Q: The target is a TonB C-terminal domain-containing protein from an unclassified Sphingopyxis.

Target sequence: MKSGAILMAGMLALMATPGAAQSLAQAPVPKGIPNTWIDIMGAPQEMQDRLIGQRRDIRFTLAVGATGRPTGCTHNGSDALGRDVGALTCEQAMRRARFTPAADAAGNPVAGQWSGRAVWCYGDSCLHR

Starting minibinder: MFIVLYIVRSSSGIFVTVVDRRTRRREVFAVRGVSEEELREILEEAREYFDDFFVLILEPEKQ

Folding the sequences together gives this model.
């Protein structure tokens, strides 16, 4: 009686159960190389001008439906330029990103999330970490 | 000269596309298996040869 509960707790604590992620839905995987998702040349010219001498590191998360298409996007852009660049990142990714959808343990497609990073930079700002 | 470098990091490698900003002509230098060192060299070359350049880097978020 107590041995079963202790073994489960001990196994989880000692092993840090590397297989815990194995029992979860498979995460969405981008189809192909996502080289067409985000395009600075597609931004309004005034946005491109605002980016001169600037760097914005935009972290964004796509909600990915069971069809493999994005259904929502959030981003971390926080100042005026960052919010506008983040919104553009989300707008373009929503239109262009395609995924093999997440899957449950049975292999059925399900909704999931994918997080990415888009760095928008100009000149020397691109050489900083 | 004004260019844009599009850099994508993925499980399949690092891919680089260069676009002339004025003409929108696309010169693809995508090479599968570009190393981090080669990428750094590409960025340093861009600084050396171009007065102005944009870079857009897209990569999965590390969790």
């Amino acid at each position: 009686m107590k041995s079963g509960a202790i073994l489960m707790a001990g196994m989880l604590a000692l092993m840090a159960t590397p297989g815990a992620a194995q029992s979860l839905a498979q995460a969405p995987v981008p189809k192909g190389i996502p080289n067409t998702w985000i395009d600075i040349m597609g931004a309004p010219q005034e946005m491109q001008d605002r980016l001169i001498g600037q760097r914005r590191d935009i972290r964004f998360t796509l909600a990915v439906g069971a069809t493999g298409r994005p259904t929502g996007c959030t981003h971390n852009g926080s100042d005026a330029l960052g919010r506008d660049v983040g919104a553009l990142t989300c707008e373009q990714a929503m239109r262009r990103a395609r995924f093999t959808p997440a899957a449950d343990a049975a292999g059925n497609p399900v909704a999931g999330q994918w997080s990415g990073r888009a760095v928008w930079c100009y000149g020397d700002s691109c050489l900083h970490r | 000269m004004f260019i844009v470098l599009y850099i994508v990091r993925s499980s399949s490698g690092i891919f680089v596309t260069v676009v002339d900003r004025r003409t929108r002509r696309r010169e693809v230098f995508a090479v599968r298996g570009v190393s981090e060192e080669e990428l750094r060299e590409i960025l340093e070359e861009a600084r050396e040869y171009f007065d102005d350049f944009f870079v857009l880097i897209l990569e999965p978020e590390k969790q």

All structures and binding outcomes here are computed predictions, not measurements.

What does Y6->K + V8->F + F53->V + Q63->N in the binder do to predicted affinity?

A: It reduces it sharply, leaving no reliable pose. Binder Y6 normally hydrogen-bonds to target D39 and the backbone of I40 and M41, V8 rests on target I33, P34 and N35, and F53 pairs with target G123. Q63 has no lasting contact. Losing the tyrosine's bonds is a plausible cause, but no substitution is isolated.

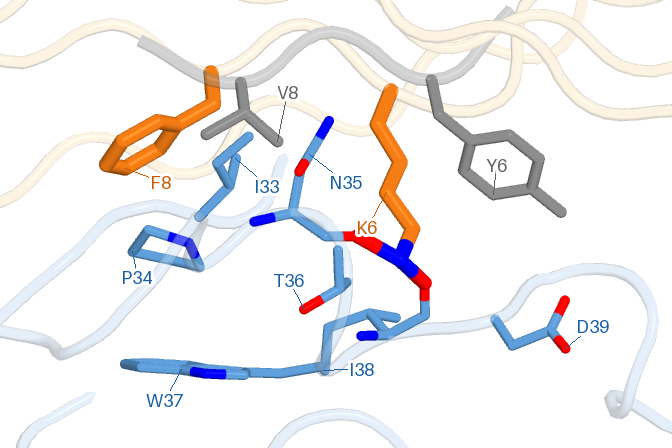
Y6->K and V8->F beside target I33 to D39, with old side chains gray, new ones orange and target residues blue. Here and below, any dashes link polar atoms that lie close in one sampled model; the text counts only contacts that most of the models share.

Q: Compared with the incumbent, still the starting design, does Y6->K + R21->H + L58->F + E61->D improve predicted binding?

A: No, it declines steeply, with no dependable pose. Besides removing Y6, this alters binder R21, which hydrogen-bonds to target Q48, and E61, which forms a salt bridge with target R59. Binder L58 sits among target P34, W37, I38 and F60, where a ring might crowd.

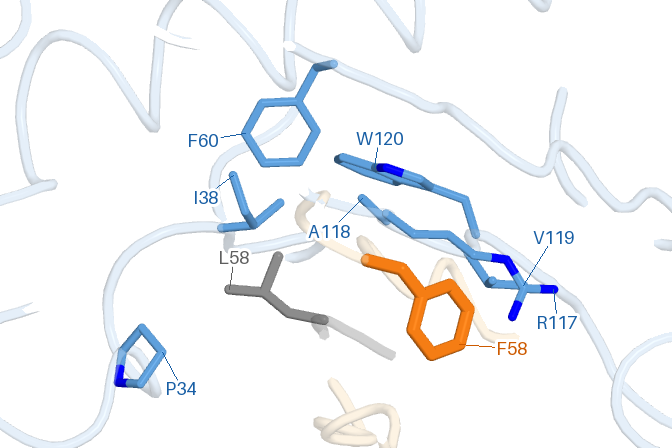
L58->F laid onto the incumbent's pose, near target P34, I38, F60 and W120.

Q: Is complex formation predicted to be favoured or disfavoured by Y6->G + E44->G?

A: Strongly disfavoured, and the pose is uncertain. Glycine strips away binder Y6's packing against target D39 and I40. Binder E44 only grazes target L127, but glycine could also loosen its helix.

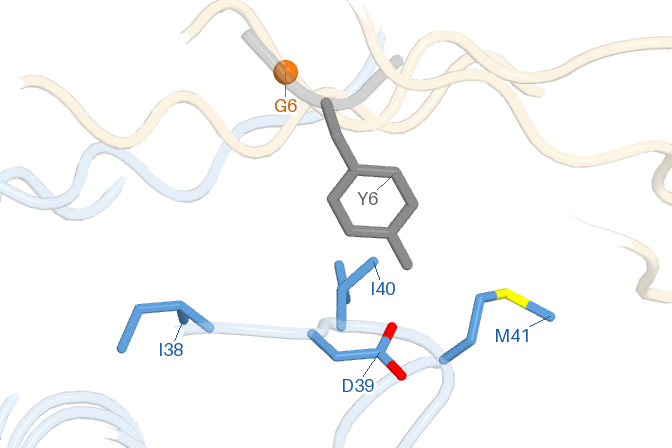
Y6->G laid onto the incumbent's pose, beside target I38 to M41.

Q: Rank I57->Q against the incumbent: which is predicted to bind more strongly?

A: The incumbent, by far; the variant finds no convincing pose. I57, in the binder's fourth strand, pairs backbones with target V119 and packs against it. Glutamine is polar and less inclined to form strands, so it may weaken that pairing without adding a useful contact.

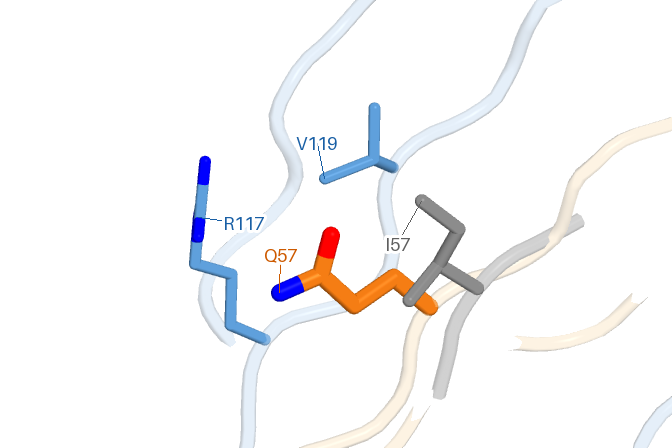
I57->Q beside target R117 and V119.

Q: Judge the Y6->L + E61->D variant: does predicted binding drop?

A: Yes, heavily. Binder D61 keeps the salt bridge to target R59 and the backbone bond to S115. Binder L6, however, loses the tyrosine's hydrogen bonds and merely brushes target N35, I38 and D39, making it the likelier cause.

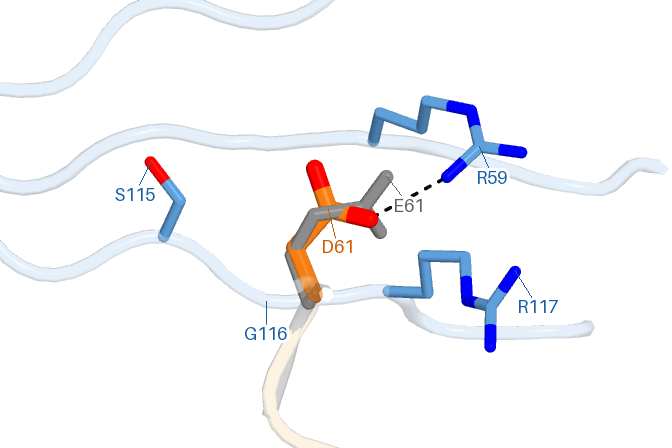
E61->D beside target R59, S115, G116 and R117.

Q: Does L43->K + R47->M + F54->A + E59->P leave the modelled target bound more firmly than the incumbent does?

A: No, far less firmly, with no trustworthy pose. The binder's helical L43 and R47 both lean on target L127, and its F54 packs against target I40, L51 and Y122, which alanine could hardly reach. Binder E59 pairs backbones and charges with target R117, while proline has neither a backbone NH nor a charge. Any of these could contribute.

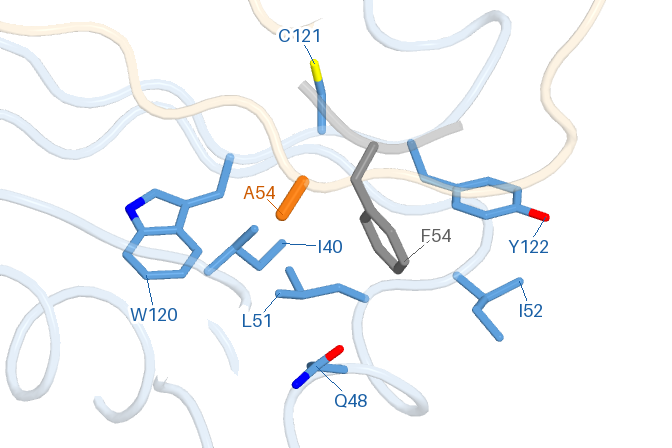
F54->A laid onto the incumbent's pose, near target I40, L51 and Y122.

Q: What does F53->W + L56->I + I57->L + E59->D do to expected affinity?

A: It lowers it greatly, and no clear pose emerges. All four lie in the binder's pairing strand, originally touching target G123, I38 and W120, V119, and R117 respectively. Each keeps its chemical class, so altered shape or reach may matter, though the culprit is unclear.

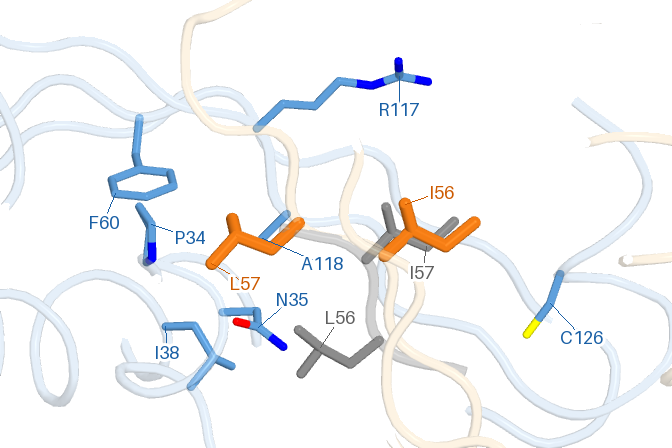
L56->I and I57->L near target I38, F60, R117 and A118.

Q: Does F53->M + L56->I improve predicted binding over the incumbent?

A: No, it is on a par, so the starting design stays. Binder M53 preserves the backbone bond to target G123, and I56 still packs on target I38 and W120 while adding I40. Both hydrophobic replacements seem tolerated, suggesting that L56->I alone does not explain the previous loss.

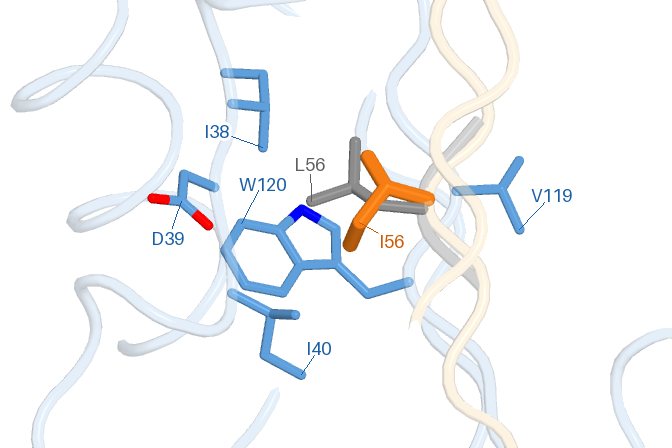
L56->I beside target I38, I40 and W120.

Q: Do the predictions favour or disfavour complex formation with L43->A + D52->R?

A: They strongly disfavour it and give no reliable pose. Alanine shortens the binder side chain resting on target L127, while arginine replaces the aspartate that hydrogen-bonds to target Y122. Either could loosen this end of the interface.

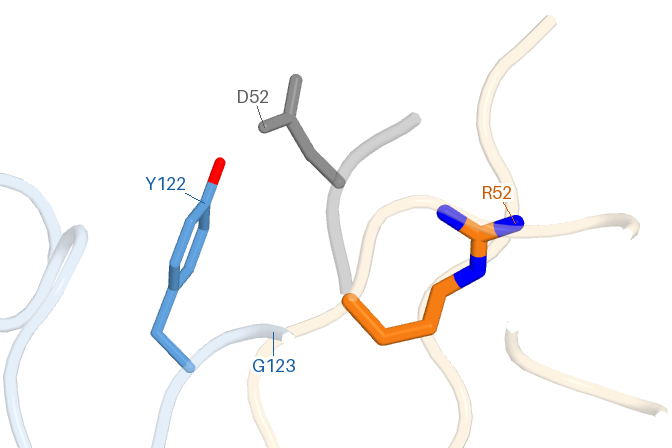
D52->R laid onto the incumbent's pose, beside target Y122 and G123.

Q: Which is predicted to bind more strongly, Y6->M or the incumbent?

A: The incumbent, by a wide margin. Binder M6 only skims target N35 and I38, losing the bonds to D39, I40 and M41, and binder L58 loses target W37. This substitution isolates position 6. Together with the lysine, glycine and leucine variants, it suggests that the site needs tyrosine's combination of ring and hydroxyl.

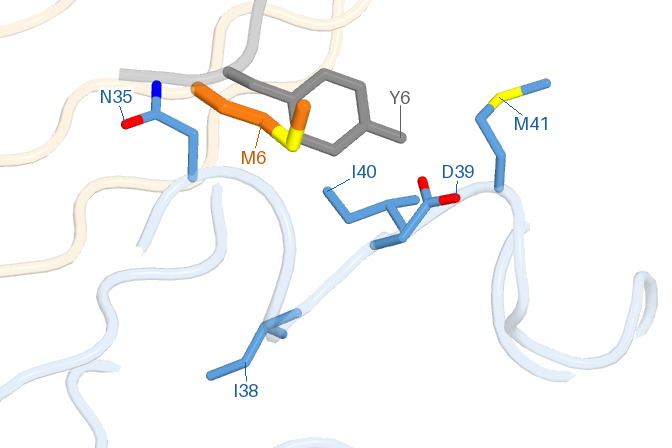
Y6->M beside target N35 and I38 to M41.

Q: Does predicted binding drop with V8->Y?

A: No, it climbs, and this variant becomes the incumbent. Binder Y8 touches the same target loop residues as valine, I33, P34 and N35, but its ring probably covers them more fully. Elsewhere, binder T17 gains a hydrogen bond to target N35, and Q63 reaches target W114 and S115. The earlier phenylalanine here came with Y6->K, so it says little against rings.

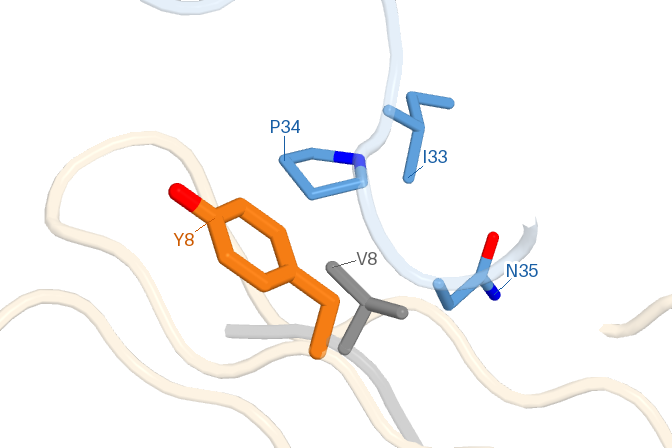
V8->Y beside target I33, P34 and N35.

Q: Is the target predicted to be held more firmly with R21->F + R40->Q + L56->I + I57->K?

A: Yes, more firmly, and all four are carried forward. Binder F21 gives up the hydrogen bond to target Q48 but stays on M41. Binder Q40 now grazes target L127, and I56 retains target I38 and W120 while losing I40.

Binder K57 keeps the pairing with target V119, packs on V119 and C126, and hydrogen-bonds to the backbone of C126 and H128, despite the like charge of target R55 nearby. Lysine's length may allow contacts that glutamine cannot make, but its share of the gain is not isolated.

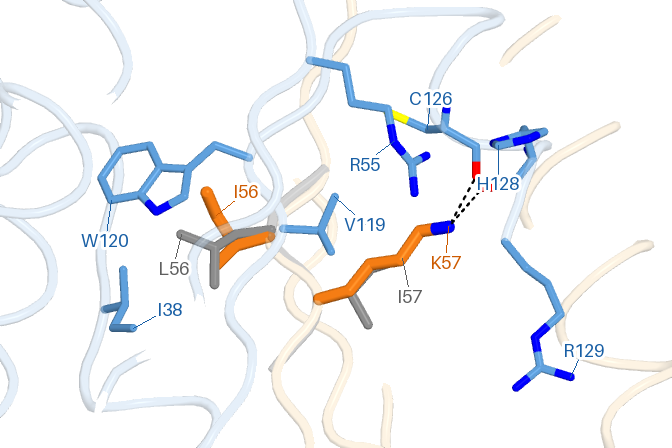
I57->K and L56->I near target I38, R55, V119, W120, C126 and H128.

Q: What does F2->K + F15->Y + A30->P + F53->M do to modelled affinity?

A: It raises it, giving a new incumbent. Binder M53 keeps its pairing with target G123 and adds packing on C126, while binder R47 gains target G123 and D124. Binder K2 trades packing on target I40 and M41 for light contact with M41 and Q48. Binder Y15 stays on target I33, and the new loop proline makes no lasting contact. F53->M appeared in a neutral variant earlier, so it cannot simply take the credit.

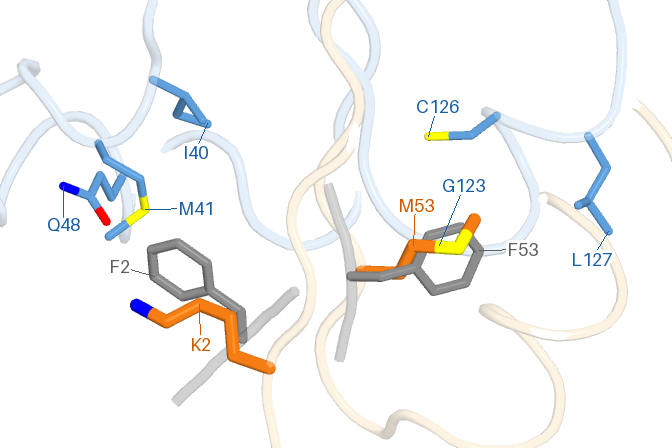
F53->M and F2->K near target I40, M41, Q48, G123 and C126.

Q: Compared with that incumbent, does E59->Y improve predicted binding?

A: No, it is about level, and E59 stays. Binder Y59 loses salt bridges to target R117 and R129 but keeps the backbone bond and packing with R117. Binder E61 picks up a salt bridge to R117, which may compensate.

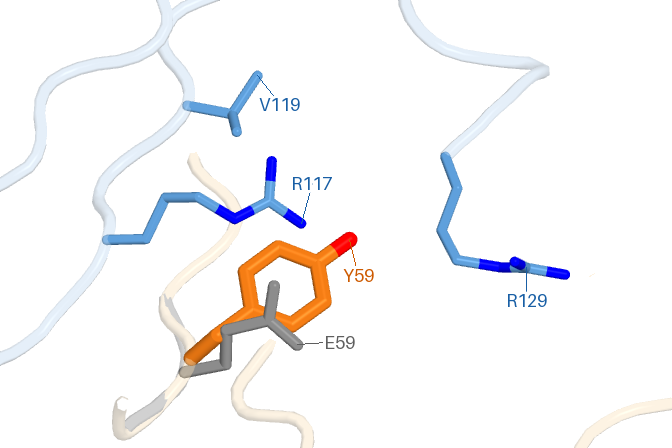
E59->Y beside target R117, V119 and R129.

Q: Is complex formation expected to be favoured or disfavoured by D20->E + Y49->E?

A: Favoured, and both join the incumbent. Neither binder position, 20 in the second strand or 49 in the helix, touches the target consistently before or after. The contacts do not explain this gain.

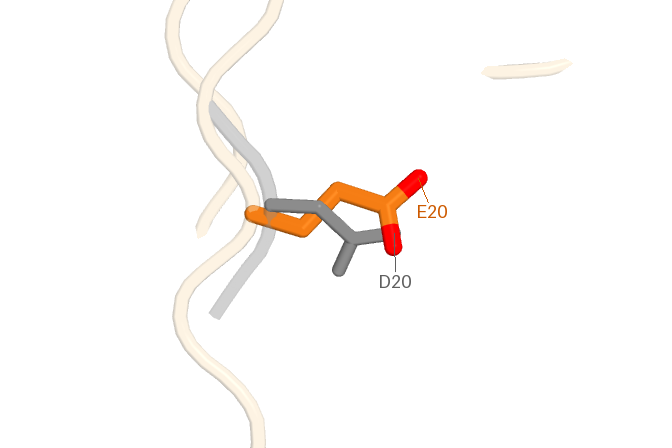
D20->E, with no target residue close enough to be drawn.

Q: Rank Y8->T + Q40->L against the incumbent: which binds more strongly in the predictions?

A: The incumbent, decisively; the variant has no dependable pose. Threonine removes the binder's ring from target I33, P34 and N35. Leucine cannot make the hydrogen bond that binder Q40 now forms with the backbone of target L127. Either loss, or both, could be responsible.

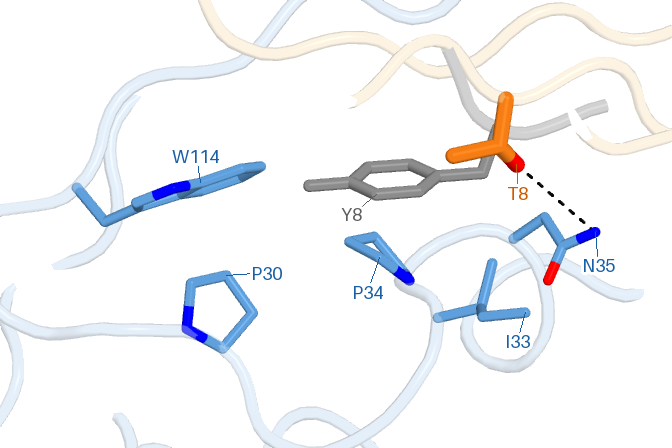
Y8->T near target I33, P34 and N35.

Q: Which design is best overall, and what does this target want from a binder?

A: The best is the incumbent completed by D20->E + Y49->E, predicted to bind far better than the start, with a confidently modelled interface.

Final sequence: MKIVLYIYRSSSGIYVTVVEFRTRRREVFPVRGVSEEELQEILEEAREEFDDMFVIKLEPEKQ

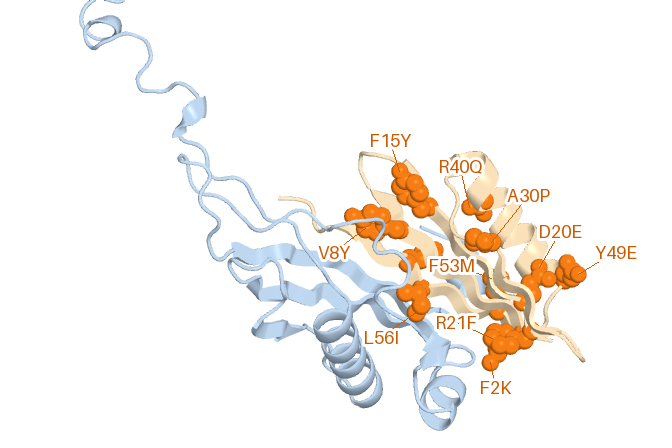
The whole final complex, with the target pale blue, the binder pale orange and side chains that differ from the start as orange spheres.

The predictions favour a binder strand, residues 53 to 61, pairing its backbone with target G123, C121, V119, R117 and S115. Along it, they favour hydrophobic M53, F54, V55, I56 and L58, with D52 bonding to target Y122 and an acid at 61 facing target R59. Lysine suits position 57 in the best design, while position 59 accepts glutamate or tyrosine.

The clearest preferences are tyrosine at binder position 6, against target D39 to M41, and tyrosine at 8, over target I33 to N35. The favoured design also sets its helical Q40 and R47 against target L127 and D124.

The predictions argue most directly against replacing Y6 or putting glutamine at 57. Proline in the pairing strand, small residues at 43 or 54 and arginine at 52 also look risky, although those appear only alongside other substitutions.